# Tuning a nanobody against a Halanaerobium adenylyltransferase

The starting design is a 122-residue nanobody modelled against D-glycero-beta-D-manno-heptose 1-phosphate adenylyltransferase from Halanaerobium. The structures and binding effects here are all computed, so treat them as informed guesses rather than measurements.

Target sequence: MTAKIMQLDELKAQAKKDKAESELLVFTNGCFDILHVGHIRYLKKAAALGDKLILAVNSDSSVKSLKGEMRPFVPESERLEMLAALEMVDYLVSFAEIDATKLIREIEPQIYVKGGDYRIEDLPEAETVYNYGGKIVLVTEVKGKSTTNLIQKIKQSKNEK

Starting nanobody: QVQLQESGGGLVQAGGSLRLSCAASGTIFSDDDMGWYRQAPGKEREFVATIDYAGSTYYADSVKGRFTISRDNAKNTVYLQMNSLKPEDTAVYYCAVLTIRRAGGRYEFGYWGQGTQVTVSS

Predicted complex (target, then binder):
Amino acid sequence: MTAKIMQLDELKAQAKKDKAESELLVFTNGCFDILHVGHIRYLKKAAALGDKLILAVNSDSSVKSLKGEMRPFVPESERLEMLAALEMVDYLVSFAEIDATKLIREIEPQIYVKGGDYRIEDLPEAETVYNYGGKIVLVTEVKGKSTTNLIQKIKQSKNEK
Amino acid sequence: QVQLQESGGGLVQAGGSLRLSCAASGTIFSDDDMGWYRQAPGKEREFVATIDYAGSTYYADSVKGRFTISRDNAKNTVYLQMNSLKPEDTAVYYCAVLTIRRAGGRYEFGYWGQGTQVTVSS
């Protein structure tokens, strides 16, 4: 486990210290199952919004609850290890809940980021962010760079000779 | 610097309506949200509603369907139409500009008004 990967209590303490030092914390969450360049571009955009990027990653059990028993393709420990290697990610934490509401409530990051075609009204975390006065930013991923699109390309290549 | 002034609070019977107004002076950026929060005696301040510069809204579950937030960008004014008021809506209502700006080496995370009292009697 790298120095970036933290337990929630450790991350809470670090976040409190960072905020006391006037650092702007950006928080985003996701499965990050099969890492691709769309994830990298998304995380770079998120990191650019502040001083430190917190990335919360769904545990294996959380991914199964969200995406079914065949997911994740990459175990939590390996997903965390790969994400810890990314220069723009400062802190990593995993969570077993269906959404990041509990983590966000305990950390109170100033900026919460979601991607894709999410609408704020569909985010379970949104009211919690607004309650402590945080800001929500939606950033788009690059079209054609998704786990689904990668899976489709792999399936197509098996069917072609 | 942004200054906010609320108006329109008062005493109203349950089931009644009130319309709050908040005039902002100073610069409001296109990525700033305006919103309403409330604080009842002995409770923490809670979120009520936000509206962005383009008019997209978000409501707390407790007020959804009863309250309507609106915004006049030409006047830098935000409104809260409160219908079907309940005694649990009794609180001081605060207008806010939700922003992140660096001023004097520190981040500022919003500007707040002085508040206006809303009291809903049974």
């Amino acid at each position: 486990m790298t120095a970036k990967i933290m337990q929630l209590d450790e991350l809470k303490a670090q976040a409190k210290k960072d905020k006391a030092e006037s650092e702007l914390l950006v928080f985003t969450n996701g499965c990050f199952d099969i890492l691709h360049v769309g994830h990298i571009r998304y995380l770079k955009k998120a990191a650019a919004l502040g001083d430190k990027l917190i990335l919360a990653v769904n545990s294996d059990s959380s991914v199964k609850s969200l995406k079914g028993e065949m997911r994740p393709f990459v175990p939590e420990s390996e997903r965390l290890e790969m994400l810890a290697a990314l220069e723009m990610v400062d802190y990593l934490v995993s969570f077993a809940e269906i959404d990041a509401t509990k983590l966000i409530r305990e950390i109170e990051p100033q900026i919460y980021v979601k991607g894709g075609d999410y609408r704020i009204e569909d985010l379970p975390e949104a009211e919690t962010v607004y309650n402590y006065g945080g800001k929500i930013v939606l950033v788009t991923e690059v079209k054609g760079k998704s786990t689904t699109n990668l899976i489709q390309k792999i399936k197509q290549s098996k069917n072609e000779k | 610097q942004v200054q906010l002034q609320e108006s329109g609070g008062g005493l109203v019977q349950a089931g009644g309506s009130l319309r709050l107004s908040c005039a902002a002076s100073g610069t409001i950026f296109s990525d700033d949200d305006m919103g309403w929060y409330r604080q009842a005696p002995g409770k923490e301040r809670e979120f009520v509603a936000t509206i962005d510069y383009a008019g997209s809204t978000y409501y707390a579950d407790s007020v959804k369907g009863r309250f309507t937030i609106s915004r006049d960008n030409a006047k830098n004014t935000v409104y809260l139409q409160m219908n079907s008021l309940k005694p649990e809506d009794t609180a001081v209502y605060y207008c806010a500009v939700l922003t992140i700006r660096r001023a004097g080496g520190r981040y500022e995370f919003g500007y707040w008004g002085q508040g206006t009292q809303v009291t809903v009697s049974s």

Residues are numbered sequentially along each chain, not by an antibody scheme. The nanobody's Y37, F47, T50 and Y58 gather around the target's helical Y130. Its CDR3 reaches the target's L24, I111 and D51, and its CDR1 meets the target's K135. Each mutant is compared with the baseline, the best design so far, and every swap is in the nanobody.

## CDR2 and the CDR3 loop

What's the binding outcome of Y58F+L98R+Y107W? Y58 lies against the target's I120, E121, A126, E127 and Y130, hydrogen bonding to the E127 backbone. L98 grazes the target's Y130, and Y107 rests on its L24 and hydrogen bonds to its D51.

A large predicted improvement, making this the baseline. F58 gives up the hydrogen bond but keeps the packing. R98 reaches the target's G133 and K135, bonding to the G133 backbone, while W107 keeps the D51 bond and spreads onto L49 and G50. The longer reach of both side chains plausibly helps, though no swap can claim the gain alone.

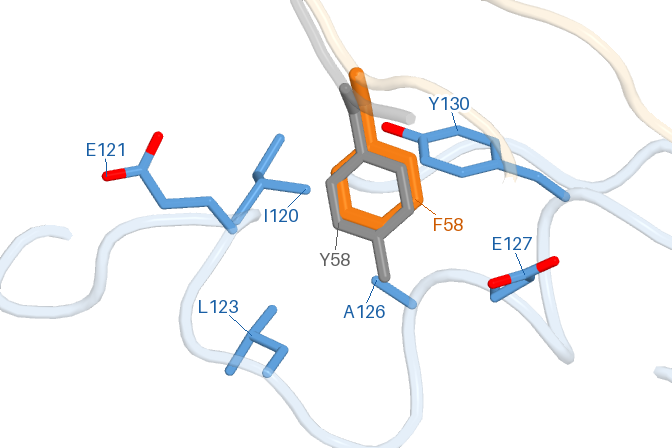
Y58F beside the target's I120, A126, E127 and Y130, with the old side chain gray, the new one orange and target residues blue. Throughout, dashed lines are the polar contacts of just the one model drawn; a bond that most other predictions lack is treated as absent in the text.

Say we introduce T57A+F109T+G110I: what happens to binding? T57 and G110 have no lasting contacts, while F109 covers the target's L24, Q110, I111, G134 and K135.

Predicted binding increases, and these swaps join the baseline. A57 stays clear and T109 only brushes the target, but I110 settles against the target's G133. R98 shifts to lie on the target's Y130 and bond to its G134 backbone. Removing a ring and adding bulk next door may let CDR3 sit better.

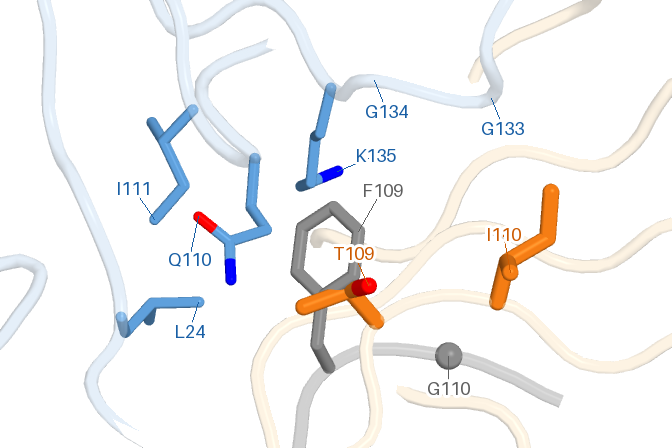
F109T and G110I with the target's L24, Q110, I111, G133, G134 and K135.

## CDR1 and the helical patch

Does D32E+F58Y+I110V weaken the interaction? D32 skims the target's K135, F58 sits on its I120-to-Y130 patch, and I110 touches its G133.

Yes, the predicted interaction weakens sharply. All three replacements keep the same partners, so the contacts don't explain the drop.

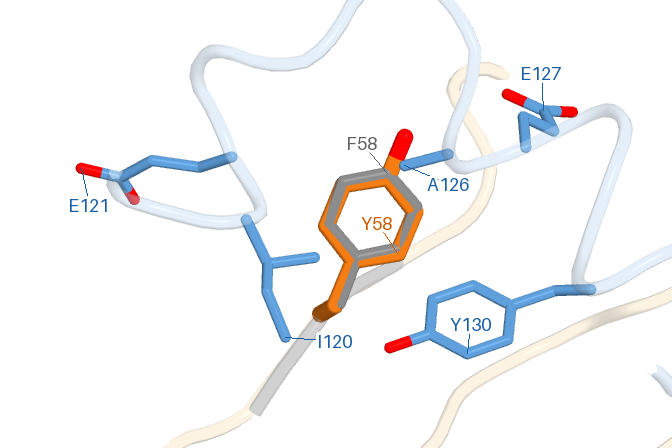
F58Y among the target's I120, E121, A126, E127 and Y130.

What happens to binding in the D33N+F58Y+I110T mutant? D33 forms a salt bridge with the target's K135, while F58 and I110 lie on the helical patch and the target's G133 respectively.

It likely goes far down. Neutral N33 loses the salt bridge, T110 hardly reaches G133, and the nanobody's Y37 stops packing against the target's Y130. Y58 regains its backbone hydrogen bond and R102 pairs with the target's D51, but these apparently can't offset the losses.

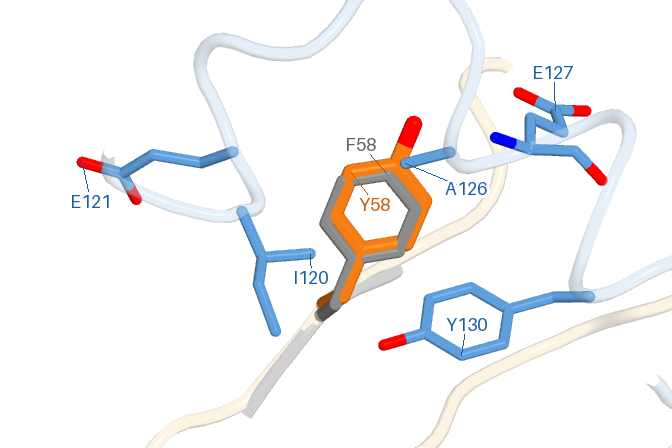
F58Y with the target's I120, A126, E127 and Y130.

## The L24 and I111 surface and its neighbours

Would T50L+I100D+T109Q disrupt binding? T50 touches the target's Y130, I100 rests on its I111 and K135, and T109 brushes its L24 and Q110.

Yes, predicted binding is badly disrupted, and the nanobody can't be placed reliably. With no contacts to read, one guess is that aspartate's charge sits poorly against the greasy I111.

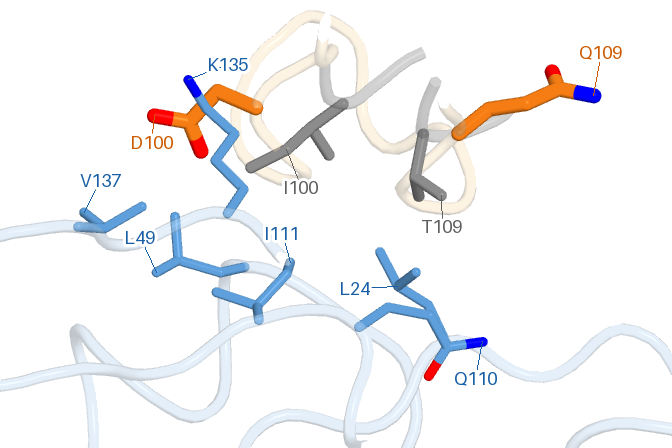
I100D and T109Q laid onto the baseline's pose, near the target's L24, Q110, I111 and K135.

What's the binding outcome of D32Q+D33Y+W107I? D32 is at the fringe of the target's K135, and D33 pairs with that lysine. W107 lies across the target's E23, L24 and D51, hydrogen bonding to D51.

A large predicted reduction, with no trustworthy binding arrangement. Tyrosine can't form the salt bridge and isoleucine's side chain can't donate the hydrogen bond, so the mutant may lose two anchors at once.

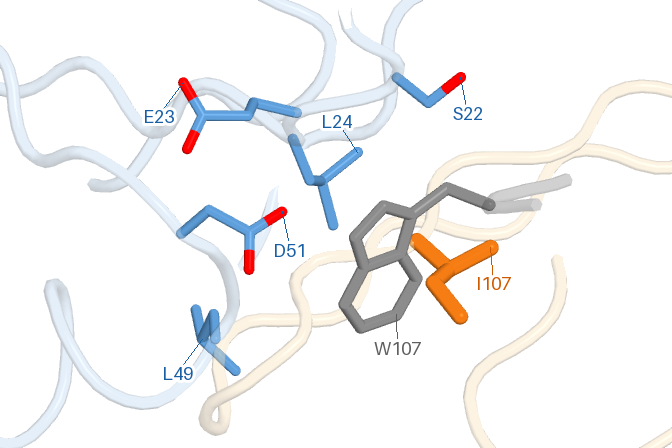
W107I laid onto the baseline's pose, by the target's E23, L24 and D51.

Suppose we make T50K+T99D+R106Y: how does binding respond? T50 meets the target's Y130, while T99 and R106 only graze its K135 and S22 respectively.

Predicted binding decreases steeply. K50 still touches Y130, but the nanobody's Y37 and R98 no longer pack against it, and the D33 salt bridge disappears. D99 and Y106 find no stable partner. A long, charged lysine may crowd the cluster around Y130.

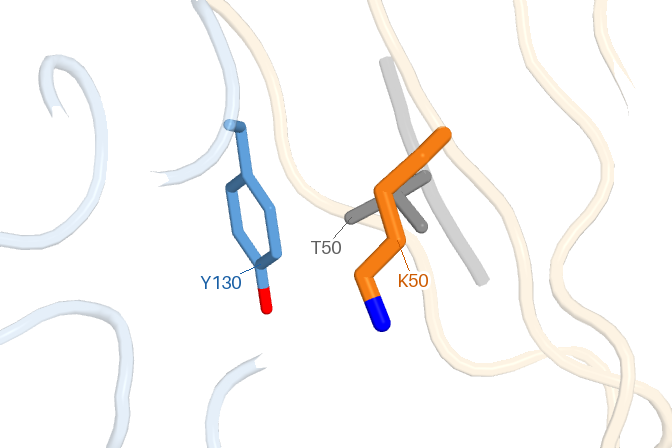
T50K next to the target's Y130.

Does D31S+I100T+T109N weaken the interaction? D31 makes a backbone hydrogen bond with the target's K135, I100 covers its I111 and K135, and T109 lightly meets its L24 and Q110.

Yes, the modelled interaction is much weaker. S31 keeps the backbone bond, but T100 loses I111, N109 drifts clear, and W107 lets go of the target's D51. A smaller, more polar residue at 100 may leave CDR3 less well seated.

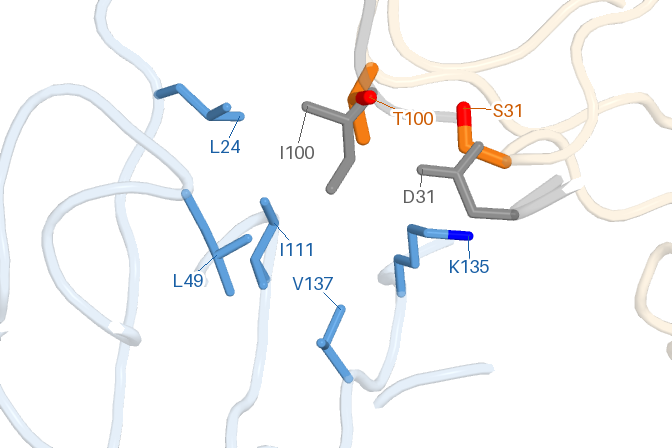
I100T and D31S near the target's L24, I111 and K135.

What happens to binding in the D31Y+D32N+I100W mutant? D31, D32 and I100 all border the target's K135, with D31 hydrogen bonded to it and I100 also touching its I111.

It likely falls a long way, and the model is unsure where the nanobody sits. Tryptophan may be too big for this spot, and removing two acids near a lysine could also cost something.

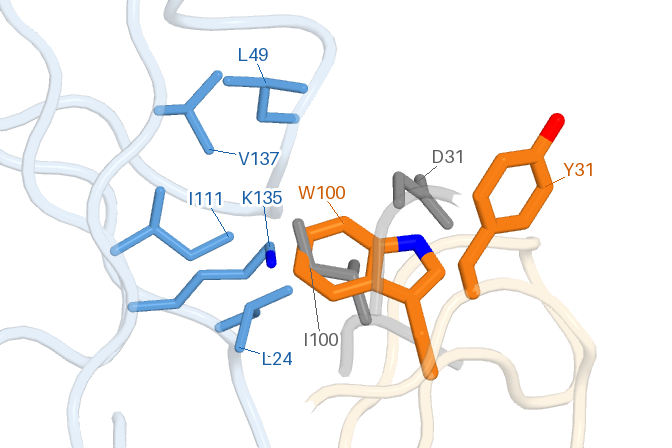
I100W and D31Y laid onto the baseline's pose, near the target's I111, K135 and V137.

Would D32P+R98H+I100L disrupt binding? D32 skims the target's K135, R98 lies on its Y130 and bonds to its G134 backbone, and I100 spans its I111 and K135.

Yes, predicted binding drops, though less severely. L100 keeps isoleucine's partners, while H98 leaves Y130 and bonds to the G133 backbone instead. P32 has no contact, and D31 and I110 lose theirs. Histidine may be too short for arginine's job, or proline may distort CDR1.

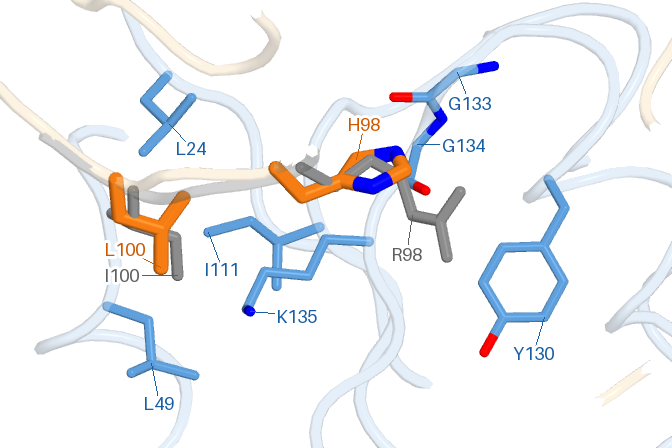
I100L and R98H with the target's I111, Y130, G133, G134 and K135.

What's the binding outcome of D32N+T99S+R102F? All three positions are peripheral: D32 and T99 brush the target's K135, and R102 its D51.

A predicted reduction. None of the new side chains holds a contact, W107 stops packing against the target's D51, and I110 leaves its G133. Marginal residues may still contribute through complementary charge or loop shape.

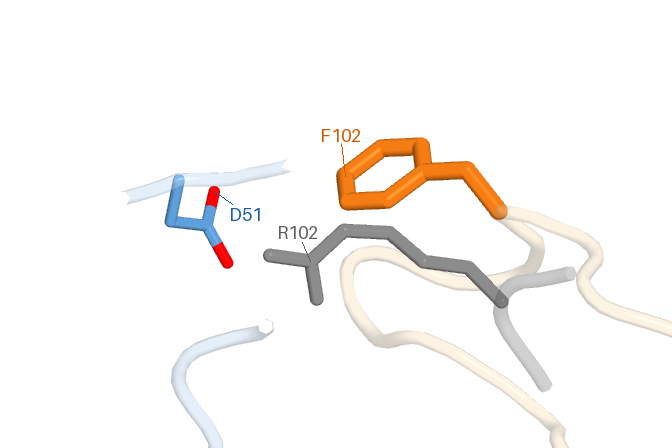
R102F near the target's D51.

## Around Y130 and K135

If we introduce T50V+F58R+R102H, what happens to binding? T50 and F58 both touch the target's Y130, F58 extends across its I120, E121, A126 and E127, and R102 skims its D51.

Predicted binding decreases greatly. V50 keeps Y130 and H102 touches nothing consistently. R58 hydrogen bonds to the target's I120 and L123 backbones but stops packing against I120 and E127, and the nanobody's D61 loses its bond to E127. The new polar contacts seem a poor trade for a flat ring.

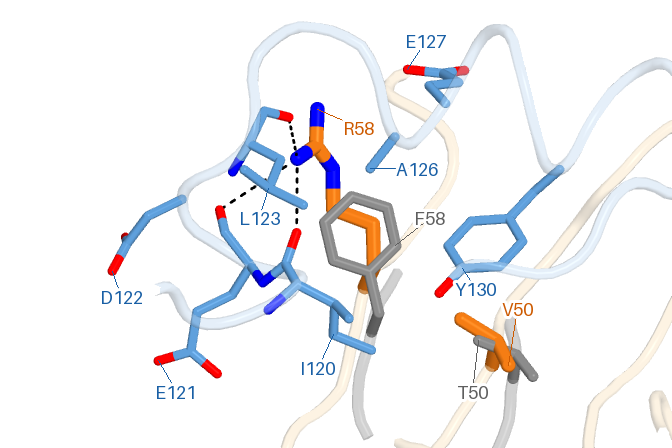
F58R and T50V with the target's I120, L123, A126, E127 and Y130.

Does D33K+I100V+T109S weaken the interaction? D33 pairs with the target's K135, I100 leans on its I111 and K135, and T109 just reaches its L24 and Q110.

Yes, the prediction is far weaker and yields no dependable placement. Charge reversal is the natural suspect, since K33 would face another lysine.

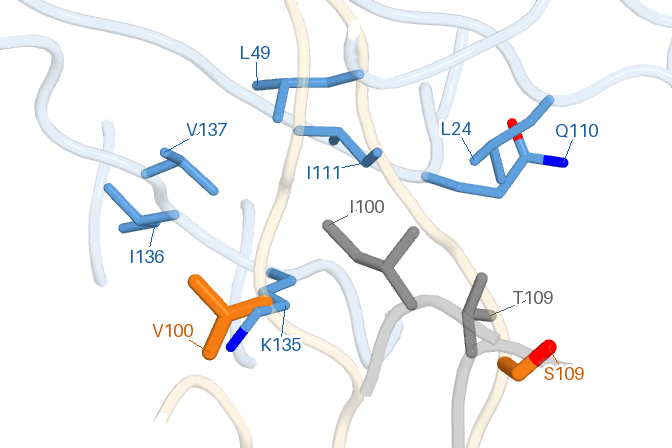
I100V and T109S laid onto the baseline's pose, near the target's L24, Q110, I111 and K135.

What happens to binding in the D32V+F58K+T99E mutant? D32 and T99 sit at the edge of the target's K135, and F58 covers its helical patch.

It likely goes down heavily, and the position of the nanobody becomes uncertain. Despite the target's nearby glutamates, a flexible lysine may be unable to replace the ring's broad contact.

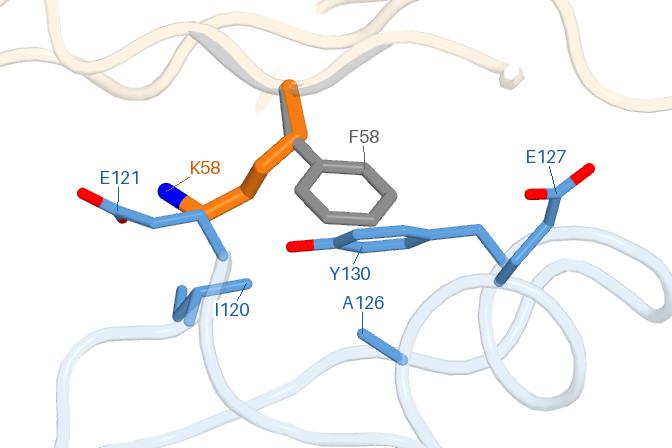
F58K laid onto the baseline's pose, among the target's I120, E121, A126, E127 and Y130.

Would D31R+D33Y+R106P disrupt binding? D31 and D33 hold the target's K135 by a backbone hydrogen bond and a salt bridge respectively, and R106 grazes its S22.

Yes, predicted binding suffers badly, and no convincing complex emerges. CDR1 loses two negative charges and gains a positive one beside K135, which probably hurts, and proline could also reshape CDR3.

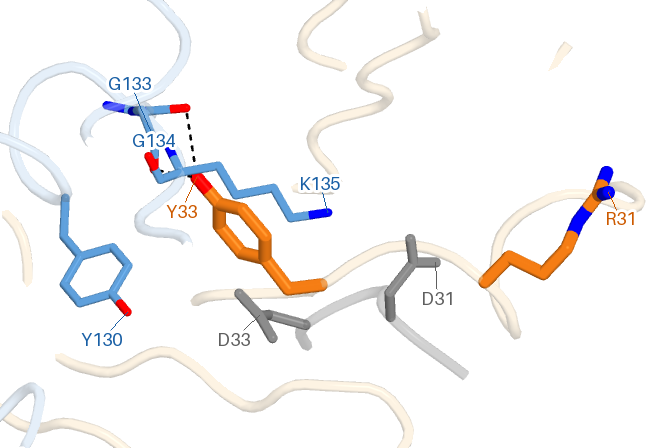
D33Y and D31R near the target's Y130, G133, G134 and K135.

What's the binding outcome of D33Q+F58Y+I100V? D33 supplies the salt bridge to the target's K135, F58 covers its helical patch, and I100 touches its I111 and K135.

A clear but not drastic predicted reduction. Q33 lies against K135 and bonds to the target's I136 backbone, Y58 keeps the patch, and V100 retains only I111. The nanobody's D31 takes over the salt bridge, which may soften the loss.

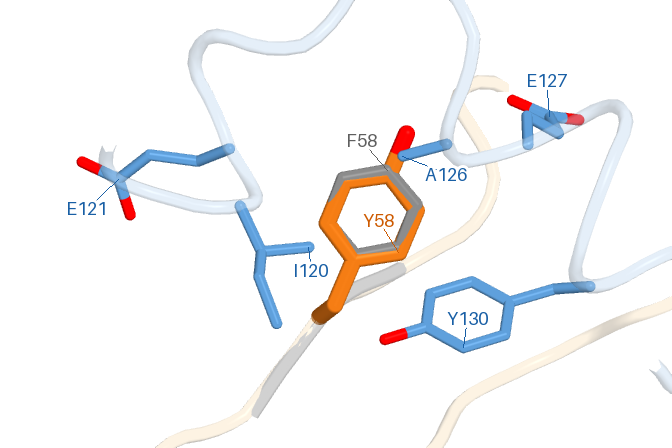
F58Y against the target's I120, E121, A126, E127 and Y130.

And what does D33P+T50I+T99D do to binding? D33 pairs with the target's K135, T50 touches its Y130, and T99 brushes K135.

Predicted binding decreases sharply, with no reliable model of the complex. Proline removes the acid and constrains the backbone, while isoleucine may crowd Y130.

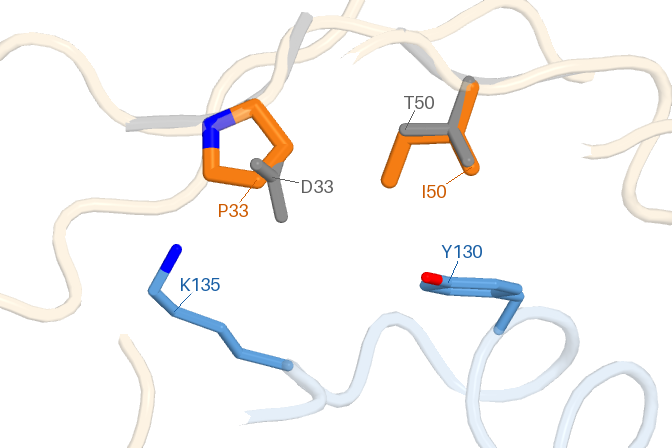
T50I and D33P laid onto the baseline's pose, beside the target's Y130 and K135.

## What this target wants

The best design carries T57A+Y58F+L98R+Y107W+F109T+G110I. It is predicted to bind far better than the start, with a confidently modelled interface.

Final nanobody: QVQLQESGGGLVQAGGSLRLSCAASGTIFSDDDMGWYRQAPGKEREFVATIDYAGSAFYADSVKGRFTISRDNAKNTVYLQMNSLKPEDTAVYYCAVRTIRRAGGRWETIYWGQGTQVTVSS

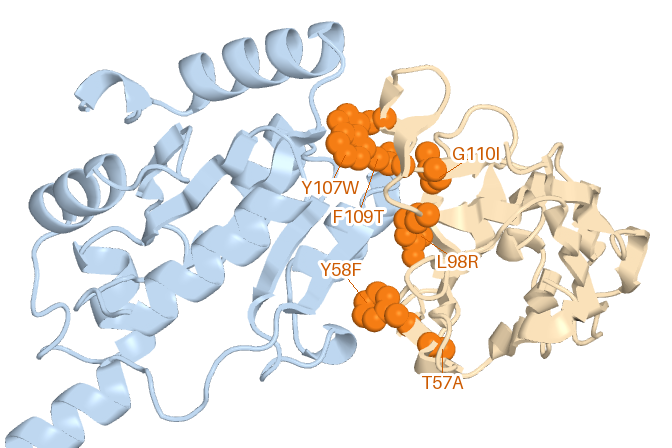
The whole final complex, with the target pale blue, the nanobody pale orange and side chains that differ from the start as orange spheres.

The swaps always come in groups, so preferences at single positions are inferences. Around the target's Y130, the predictions favor the nanobody's Y37 and F47, a small threonine at 50, and phenylalanine at 58 across the helical patch. At the target's K135, they favor an acidic CDR1, with D33 making the salt bridge and D31 a backbone hydrogen bond.

In CDR3, they favor a long arginine at 98 reaching the target's Y130 and G134, and a mid-sized hydrophobic isoleucine at 100 against its I111. Tryptophan at 107 covers the target's L24 while hydrogen bonding to its D51, and a small T109 sits beside a bulkier I110 that meets its G133.

The predictions argue against removing the acid at 33, adding positive charge to CDR1 or positions 50 and 58, and making position 100 polar or very large. Even lightly touching residues such as D32, T99 and R102 deserve caution, since changing them together lowers predicted binding.